# What does this antitoxin surface ask of a nanobody?

Begin with the surface the binder covers. Part of it is helical, part is strand, and a loop lies beside them. Greasy side chains sit close to acidic ones, so a binder meets oil and negative charge almost side by side.

The target is a HicB family antitoxin from Chloroflexota, part of a type II toxin-antitoxin system. The binder is a nanobody, a single antibody domain. Every structure and every verdict on binding here is computed, not measured at the bench, and whether any of these designs really binds is unknown.

Target sequence: MSDSITLKAETRLVDGVYWSGLSDLGLESSGDSLDMVHEELVHVVRSWIEFQDTAGTLGYSLSVIGFLDVRDETEIHLEFLEDLA

Starting nanobody: QVKLQQSGGGLVQPGGSLRLSCAASESSFNIEEWGWYRQAPGNQRELVATISKNGITNYADSVKGRFTISRDNAKNTVYLQMNNLEPGDTAVYYCNLKVYVPPRFYLKYWGQGTQVTVSS

Numbering runs sequentially along each chain. Most of the starting contacts come from the binder's CDR3 loop. Its Phe105 rests against the target's Val45, Ile49, Ile76 and Leu78, and its Leu107 against Val42 and Leu78. Tyr106 covers Glu75 and His77. Arg104 forms a salt bridge with Asp53 and side-chain hydrogen bonds to the backbone of Arg71, Asp72 and Thr74. Lys98 and Lys108 pair with Glu75 and Glu79. Backbone hydrogen bonds from 104, 106 and 108 run along the target strand at Ile76 and Leu78. In the framework, Gln1 meets the helix at Asp35, and Trp110 hydrogen-bonds to Glu79.

Each step alters the current lead, which at first is this starting design.

## 1. Phe105 to Trp, Lys108 to His

Q: Is predicted binding to the target preserved, improved, or reduced following Phe105 to Trp and Lys108 to His, both in CDR3?

A: Reduced, and by a large margin, so the current lead stays. Phe105 had filled a greasy patch, and Lys108 had paired with the target's Glu79 and lain along His77. With both replaced, the model finds no dependable docked arrangement. Trp is larger than Phe and may not fit the same space, though the two changes cannot be separated.

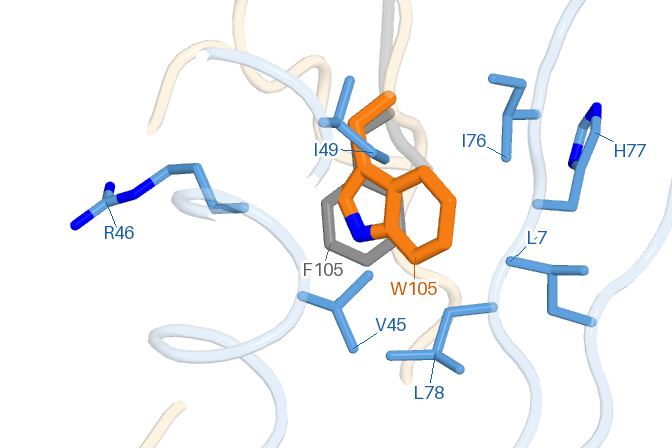
Close-up of Phe105 to Trp, with the old side chain in gray, the new one in orange and the target's residues, including Val45, Ile49, Ile76 and Leu78, in blue. Each close-up shows one of several predicted models, with close polar atoms joined by dashes; the discussion ignores those that don't recur across predictions.

## 2. Phe105 to Asn, Tyr106 to Arg

Q: What do Phe105 to Asn and Tyr106 to Arg, neighbors in CDR3, do to the predicted strength of the complex?

A: They weaken it greatly, and neither is kept. Phe105 had touched Val45, Ile49, Ile76 and Leu78; Tyr106 had covered Glu75 and His77. No reliable placement of the new pair emerges. A likely reason is that polar Asn is a poor match for the greasy patch.

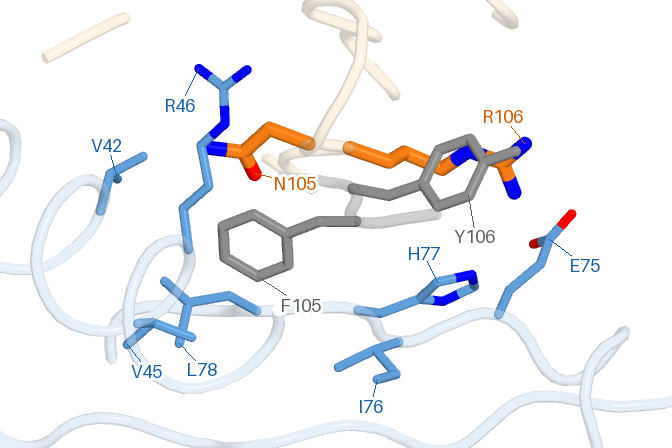
Phe105 to Asn and Tyr106 to Arg, laid onto the earlier design's pose, with the target's Val45, Glu75, Ile76 and His77 among the residues drawn.

## 3. Arg104 to Asn, Leu107 to Ile, Lys108 to Thr

Q: Do Arg104 to Asn, Leu107 to Ile and Lys108 to Thr, all in CDR3, weaken predicted binding?

A: Yes, they do, and heavily; the current lead is unchanged. Arg104 had held Asp53 and the loop backbone, Leu107 had touched Val42 and Leu78, and Lys108 had paired with Glu79. The altered loop has no trustworthy position on the target. With three changes made at once, the contacts cannot say which one matters most.

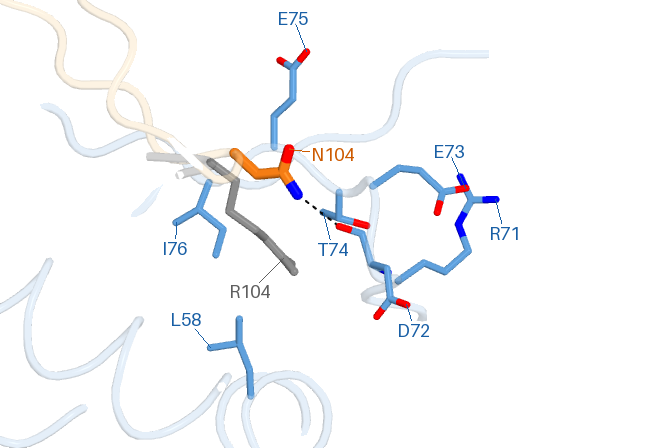
Close-up of Arg104 to Asn, with the target's Leu58, Arg71, Asp72 and Thr74 among the residues drawn.

## 4. Phe105 to Arg, Leu107 to Lys, Lys108 to Asn

Q: Is the effect of Phe105 to Arg, Leu107 to Lys and Lys108 to Asn on predicted affinity positive, negative, or null?

A: Negative, by a wide margin, and the trio is dropped. Phe105 and Leu107 had both faced greasy target residues, while Lys108 had reached Glu79. The prediction cannot settle where the new loop sits. Probably the two new positive charges suit the oily patch badly, whatever Asn108 contributes.

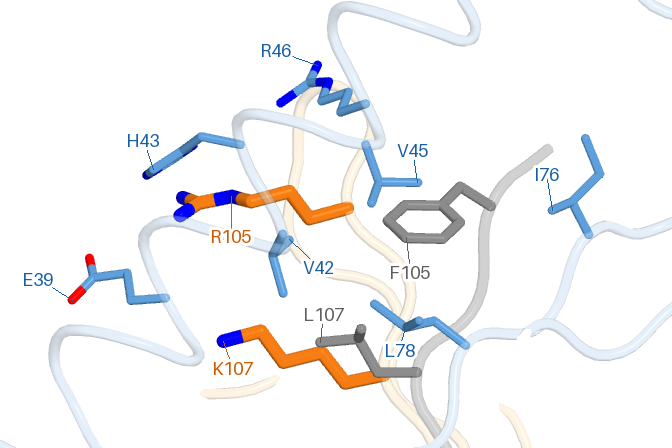
Phe105 to Arg and Leu107 to Lys, laid onto the earlier design's pose, with the target's Val42, Val45, Ile76 and Leu78 among the residues drawn.

## 5. Lys98 to Asn, Phe105 to Ile

Q: Is predicted binding preserved, improved, or reduced following Lys98 to Asn and Phe105 to Ile, both in CDR3?

A: Reduced, again severely, so the current lead stands. Lys98 had formed a salt bridge with the target's Glu75 and touched His77, while Phe105 had filled its usual patch. Neither replacement can be placed with confidence. Ile is greasy but smaller than Phe and has no aromatic ring, which may matter here; the loss of Lys98's charge could also contribute.

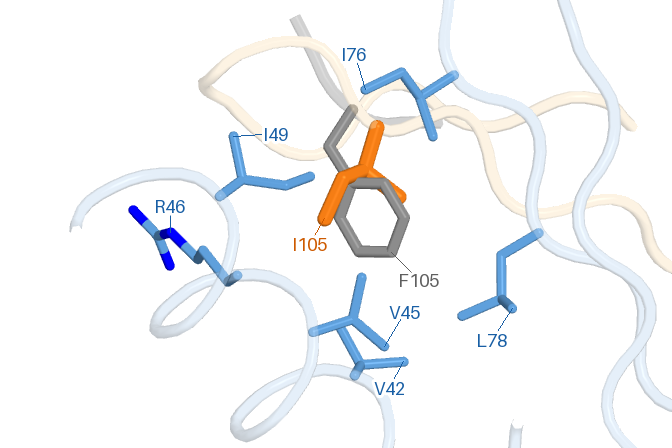
Close-up of Phe105 to Ile, with the target's Val45, Ile49, Ile76 and Leu78 among the residues drawn.

## 6. Tyr106 to Arg, Lys108 to Gly

Q: What do Tyr106 to Arg and Lys108 to Gly, both in CDR3, do to the predicted strength of the complex?

A: They weaken it sharply, and the design is set aside. Tyr106 had lain over Glu75 and His77, and Lys108 had touched His77 and paired with Glu79. Now the binding arrangement is uncertain throughout. Arg could in principle attract Glu75, so charge alone does not explain the loss. Gly, meanwhile, has no side chain with which to replace Lys108's contacts.

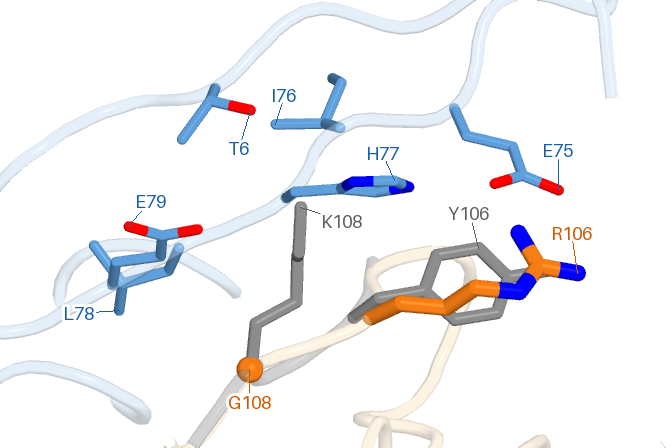
Tyr106 to Arg and Lys108 to Gly, laid onto the earlier design's pose, with the target's Glu75, His77 and Glu79 among the residues drawn.

## 7. Val101 to Ile, Tyr106 to Leu

Q: Do Val101 to Ile and Tyr106 to Leu, both in CDR3, weaken predicted binding?

A: Yes, they do, by a large amount, and the current lead remains. Val101 had made only slight contact with the target's Arg46, while Tyr106 had covered Glu75 and His77. The model offers no firm position for the variant. Both changes are mild, and the contacts do not explain so large a drop.

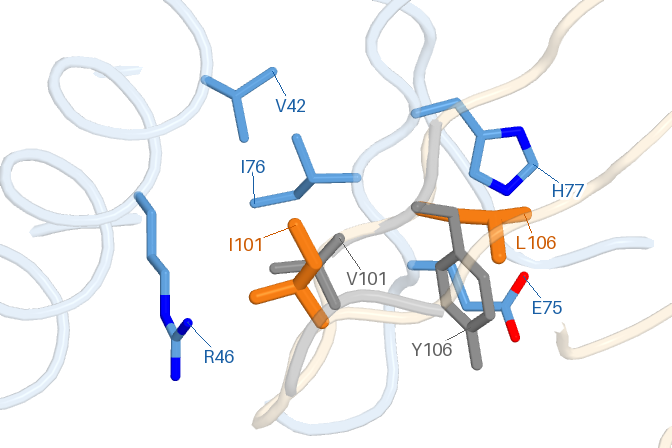
Close-up of Val101 to Ile and Tyr106 to Leu, with the target's Arg46, Glu75, Ile76 and His77 among the residues drawn.

## 8. Val101 to Ile, Leu107 to Val

Q: Is the effect of Val101 to Ile and Leu107 to Val, both in CDR3, on predicted affinity positive, negative, or null?

A: Positive, and clearly so: this design becomes the current lead. Ile101 now rests properly against Arg46, perhaps because it is larger than Val. Val107 keeps Val42 but gives up Leu78. Elsewhere, Gln1 gains Glu39 and Phe105 gains Arg46, while the salt bridges from Lys98 to Glu75 and Lys108 to Glu79 disappear. The gain belongs to the pair, since neither change is tested alone.

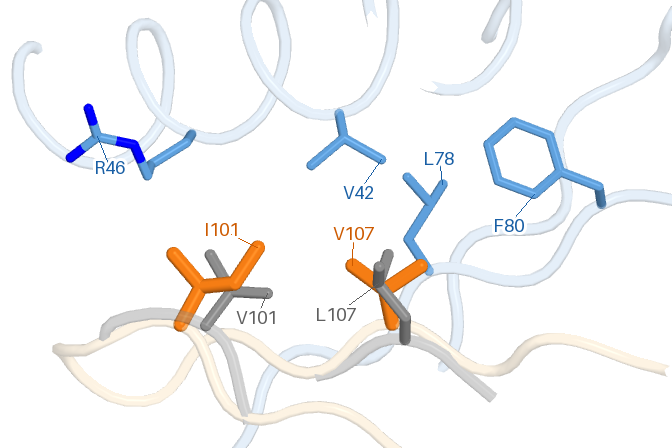
Close-up of Val101 to Ile and Leu107 to Val, with the target's Val42, Arg46 and Leu78 among the residues drawn.

## 9. Phe105 to Tyr, Val107 to Met

Q: Is predicted binding preserved, improved, or reduced following Phe105 to Tyr and Val107 to Met in CDR3?

A: Reduced, and far below the current lead, which stays. Phe105 had touched Val45, Arg46, Ile49, Ile76 and Leu78; Val107 had touched Val42. The new pair has no well-defined place at the interface. Tyr keeps the ring but adds a polar hydroxyl, which may be unwelcome in a greasy patch. Met107 may share the blame.

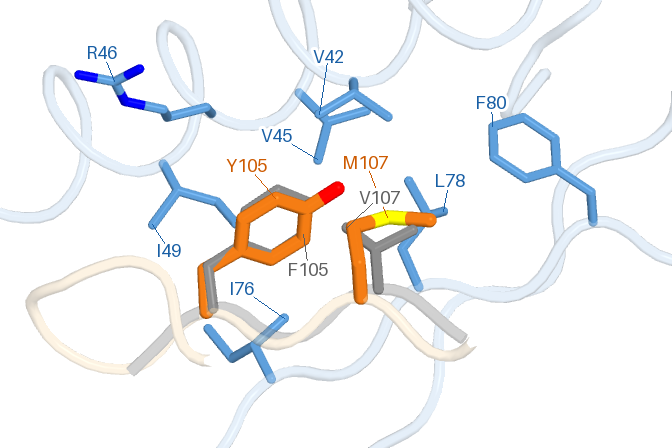
Close-up of Phe105 to Tyr and Val107 to Met, with the target's Val42, Val45, Ile49 and Leu78 among the residues drawn.

## 10. Arg104 to Lys, Tyr106 to Asp

Q: What do Arg104 to Lys and Tyr106 to Asp, both in CDR3, do to the predicted strength of the complex?

A: They weaken it drastically, and neither is carried forward. Arg104 had gripped Asp53 and the nearby loop, and Tyr106 had covered Glu75 and His77. The docked position is no longer dependable. Lys keeps the positive charge, but Asp brings a negative one toward Glu75, a plausible source of repulsion.

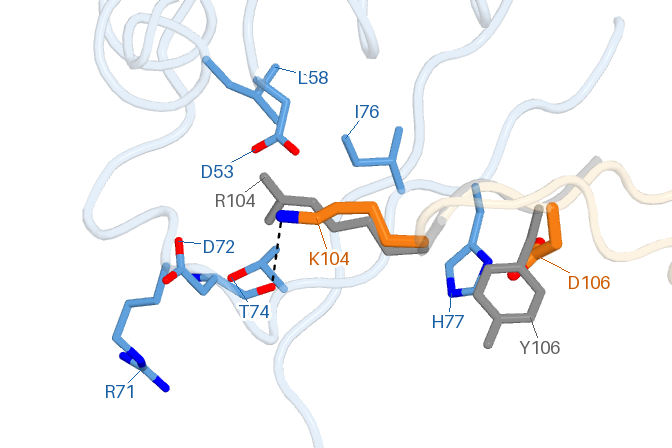
Close-up of Arg104 to Lys and Tyr106 to Asp, with the target's Asp53, Asp72, Ile76 and His77 among the residues drawn.

## 11. Tyr106 to Glu, Tyr109 to His

Q: Do Tyr106 to Glu and Tyr109 to His, both in CDR3, weaken predicted binding?

A: Yes, they do, by a wide margin; the current lead is untouched. Tyr106 had lain against Glu75 and His77, whereas Tyr109 had only brushed Val42. The model cannot fix the variant in place. Glu106 would probably sit uneasily near the like-charged Glu75, although His109 changes at the same time.

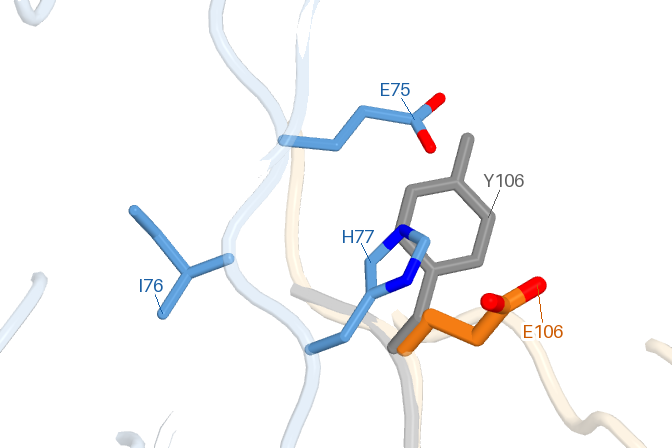
Close-up of Tyr106 to Glu, with the target's Glu75, Ile76 and His77 drawn.

## 12. Arg104 to Ser, Tyr106 to Glu

Q: Is the effect of Arg104 to Ser and Tyr106 to Glu in CDR3 on predicted affinity positive, negative, or null?

A: Negative, and strongly so, leaving the current lead in place. Arg104 had supplied the salt bridge to Asp53 and hydrogen bonds to the loop backbone; Tyr106 had covered Glu75 and His77. No convincing interface replaces them. Short, uncharged Ser cannot form Arg's salt bridge, and Glu again brings negative charge toward Glu75.

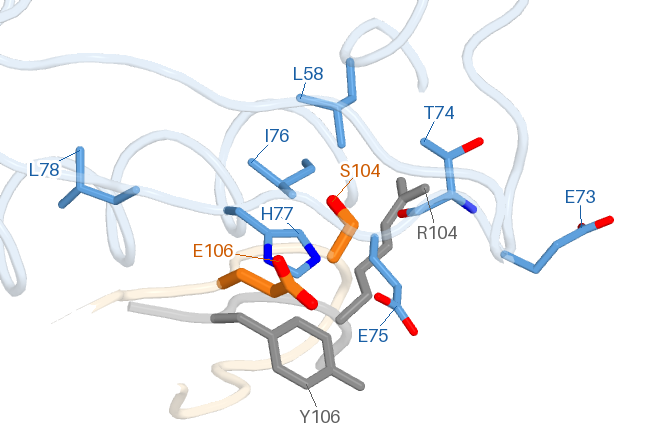
Arg104 to Ser and Tyr106 to Glu, laid onto the earlier design's pose, with the target's Leu58, Thr74, Glu75 and His77 among the residues drawn.

## 13. Phe105 to Arg, Tyr106 to Gly

Q: Is predicted binding preserved, improved, or reduced following Phe105 to Arg and Tyr106 to Gly in CDR3?

A: Reduced, once more by a large amount, so nothing is kept. The two aromatic side chains had covered neighboring stretches of the target, Phe105 from Val45 to Leu78 and Tyr106 over Glu75 and His77. Their replacements find no reliable footing. One is charged and the other has no side chain, so together they probably sacrifice much of the greasy contact.

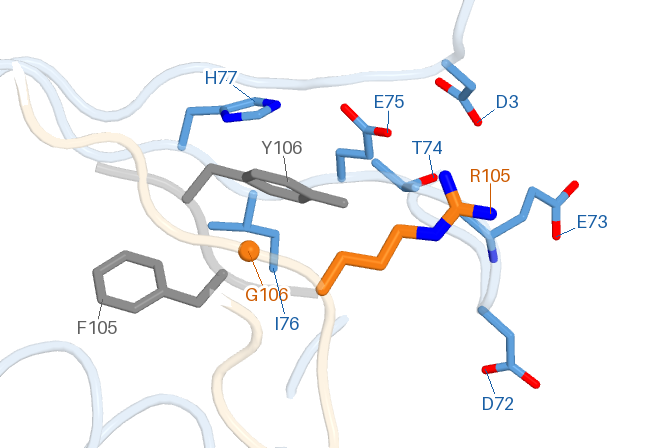
Close-up of Phe105 to Arg and Tyr106 to Gly, with the target's Asp72, Glu75, Ile76 and His77 among the residues drawn.

## 14. Arg104 to Asn, Tyr106 to Phe

Q: What do Arg104 to Asn and Tyr106 to Phe, both in CDR3, do to the predicted strength of the complex?

A: Nothing notable; the current lead is retained. Asn104 loses the salt bridge to Asp53 but keeps a side-chain hydrogen bond to the backbone of Asp72. Phe106 keeps all of Tyr106's contacts, so the hydroxyl seems dispensable. New backbone hydrogen bonds from Ile101 and Pro103 to Arg46 may offset what Arg104 gave.

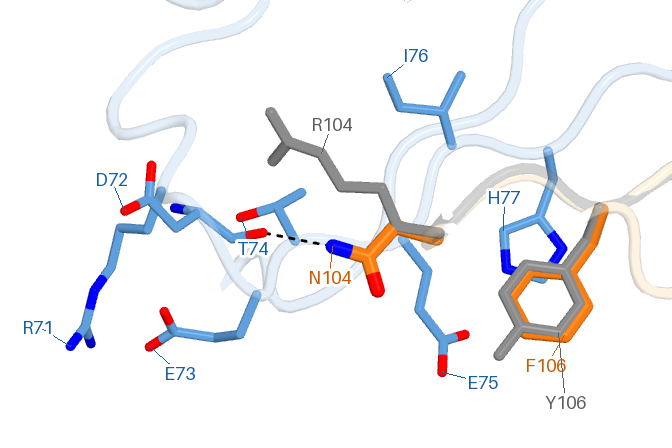
Close-up of Arg104 to Asn and Tyr106 to Phe, with the target's Asp72, Glu75, Ile76 and His77 among the residues drawn.

## 15. Arg104 to Lys, Val107 to Trp

Q: Do Arg104 to Lys and Val107 to Trp, both in CDR3, weaken predicted binding?

A: Yes, they do, and badly, so the current lead holds. Yet Lys104 keeps its salt bridge to Asp53, and Trp107 still touches Val42. What goes missing is Arg104's side-chain bonding to the loop backbone, Lys108's backbone bond to Leu78 and Trp110's hydrogen bond to Glu79. Pro103 gains Glu50 and Asp53. Trp is much bulkier than Val and may disturb its neighbors, but Lys104 cannot be cleared.

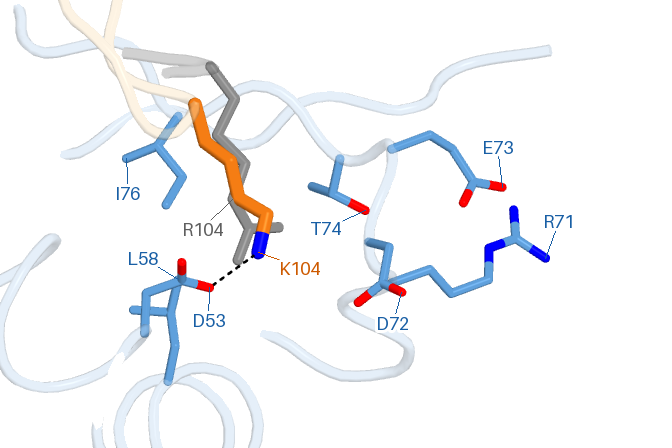
Close-up of Arg104 to Lys, with the target's Asp53, Arg71, Asp72 and Thr74 among the residues drawn.

## 16. Phe105 to Trp, Tyr106 to Asp, Lys108 to Ile

Q: Is the effect of Phe105 to Trp, Tyr106 to Asp and Lys108 to Ile in CDR3 on predicted affinity positive, negative, or null?

A: Negative, by a large margin, and all three are discarded. Phe105 had filled the greasy patch, Tyr106 had covered Glu75 and His77, and Lys108 had touched His77 and Glu79. The model no longer gives a settled interface. Asp106 near Glu75 is a likely burden, but the three effects remain tangled.

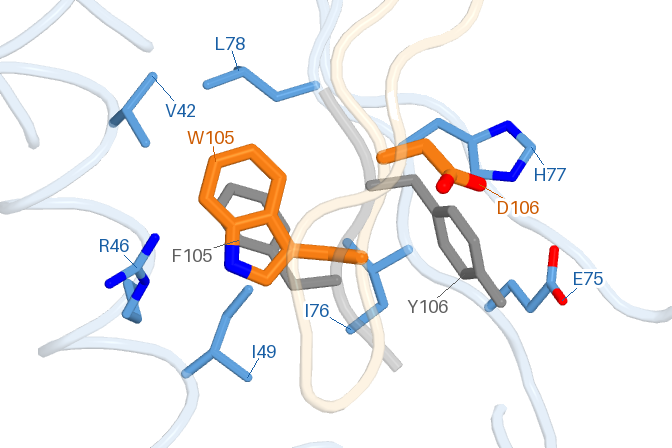
Close-up of Phe105 to Trp and Tyr106 to Asp, with the target's Ile49, Glu75, Ile76 and His77 among the residues drawn.

## 17. Phe105 to Val, Lys108 to Arg

Q: Is predicted binding preserved, improved, or reduced following Phe105 to Val and Lys108 to Arg in CDR3?

A: Reduced, plainly though not drastically, and the current lead stays. Val105 touches only Ile49, where Phe105 had met five target residues; its smaller size probably explains that. Arg108 hydrogen-bonds to His77 and still lies against Glu79, and Lys98 regains its salt bridge to Glu75. These polar contacts do not rescue the design.

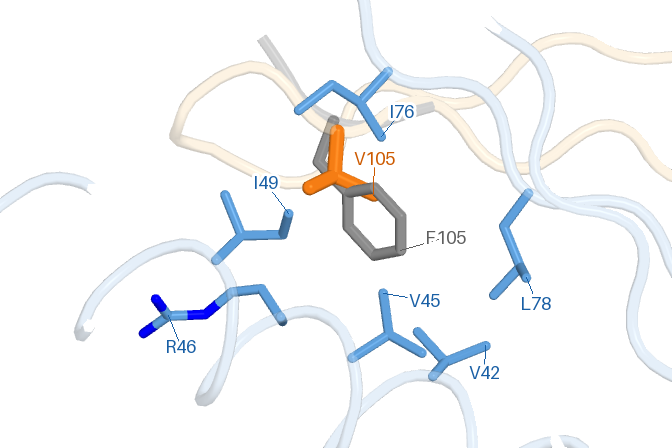
Close-up of Phe105 to Val, with the target's Val45, Arg46, Ile49, Ile76 and Leu78 among the residues drawn.

## 18. Tyr100 to Arg, Tyr106 to Leu, Lys108 to Asp

Q: What do Tyr100 to Arg, Tyr106 to Leu and Lys108 to Asp, all in CDR3, do to the predicted strength of the complex?

A: They strengthen it clearly, and this design becomes the current lead. Tyr100 had no steady contact; Arg100 forms a salt bridge with Glu75, as opposite charges should. Leu106 keeps Tyr106's contacts. Asp108 hydrogen-bonds to His77 but sits near like-charged Glu79. Gln1 loses Glu39, Phe105 loses Ile76, and the binder's Glu32 comes close to Glu75. The net gain cannot be assigned to one change.

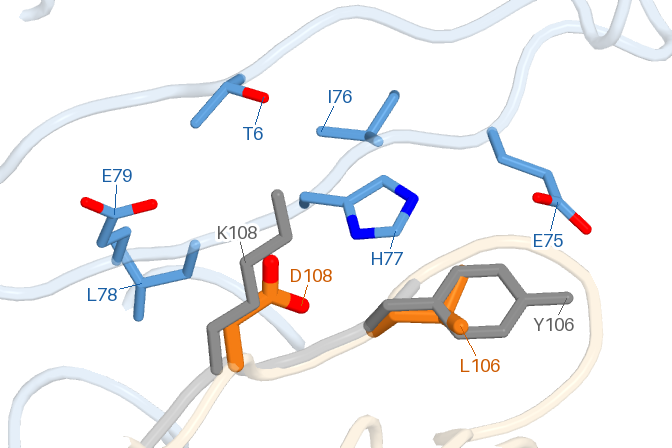
Close-up of Tyr106 to Leu and Lys108 to Asp, with the target's Glu75, Ile76, His77 and Glu79 among the residues drawn.

## 19. Phe29 to Asp, Pro102 to Ser

Q: Do Phe29 to Asp, in CDR1, and Pro102 to Ser, in CDR3, weaken predicted binding?

A: No, they strengthen it clearly, and the design becomes the current lead. Asp29, like Phe29, has no steady target contact, and Ser102 only grazes Arg46. The gains lie elsewhere: Ile101 reaches Val42, Arg104 reaches Leu58, Phe105 recovers Ile76, and Glu32 no longer crowds Glu75. How the two changes bring this about is not clear from the contacts.

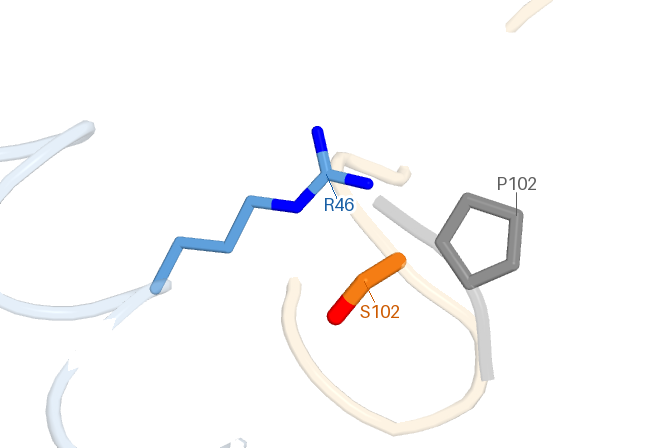
Close-up of Pro102 to Ser, with the target's Arg46 drawn.

## The overall best

The design from step 19 is the overall best, predicted to bind far better than the starting nanobody. It carries Asp29, Arg100, Ile101, Ser102, Leu106, Val107 and Asp108.

Final nanobody: QVKLQQSGGGLVQPGGSLRLSCAASESSDNIEEWGWYRQAPGNQRELVATISKNGITNYADSVKGRFTISRDNAKNTVYLQMNNLEPGDTAVYYCNLKVRISPRFLVDYWGQGTQVTVSS

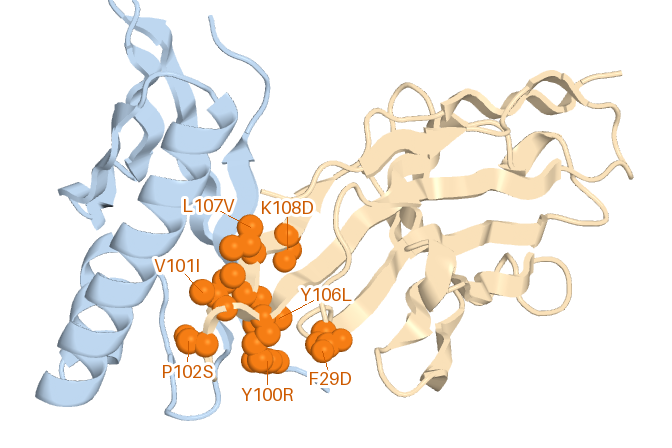
The whole final complex, with the target in pale blue, the binder in pale orange and the side chains that differ from the start shown as orange spheres.

## What this target wants from a binder

The predictions favor a greasy CDR3 center framed by well-placed charge. Position 105 carries the heart of it and favors Phe: Trp, Tyr, Ile, Val, Asn and Arg all appear in losing designs, though always beside another change. Position 106 favors an uncharged, greasy side chain over Glu75 and His77. Leu is in the best design and Phe is tolerated, while Arg, Asp, Glu and Gly appear only in losses. Even Leu fails once, in step 7, so its surroundings matter.

At 107, a modest Val against Val42 is favored; Ile, Met, Lys and Trp all sit in losing combinations. Ile101 adds useful contact with Arg46 and Val42. For charge, Arg100 suits Glu75, and Arg104 suits Asp53 and the loop backbone. Arg104 is not strictly essential, since Asn holds level when paired with Phe106, but Lys and Ser occur only in losses.

Position 108 is the least tidy. Asp is in the best design, bonded to His77 despite lying near Glu79, so its own contribution remains uncertain. The changes to avoid first are polar or shrunken replacements at 105 and negative charge at 106.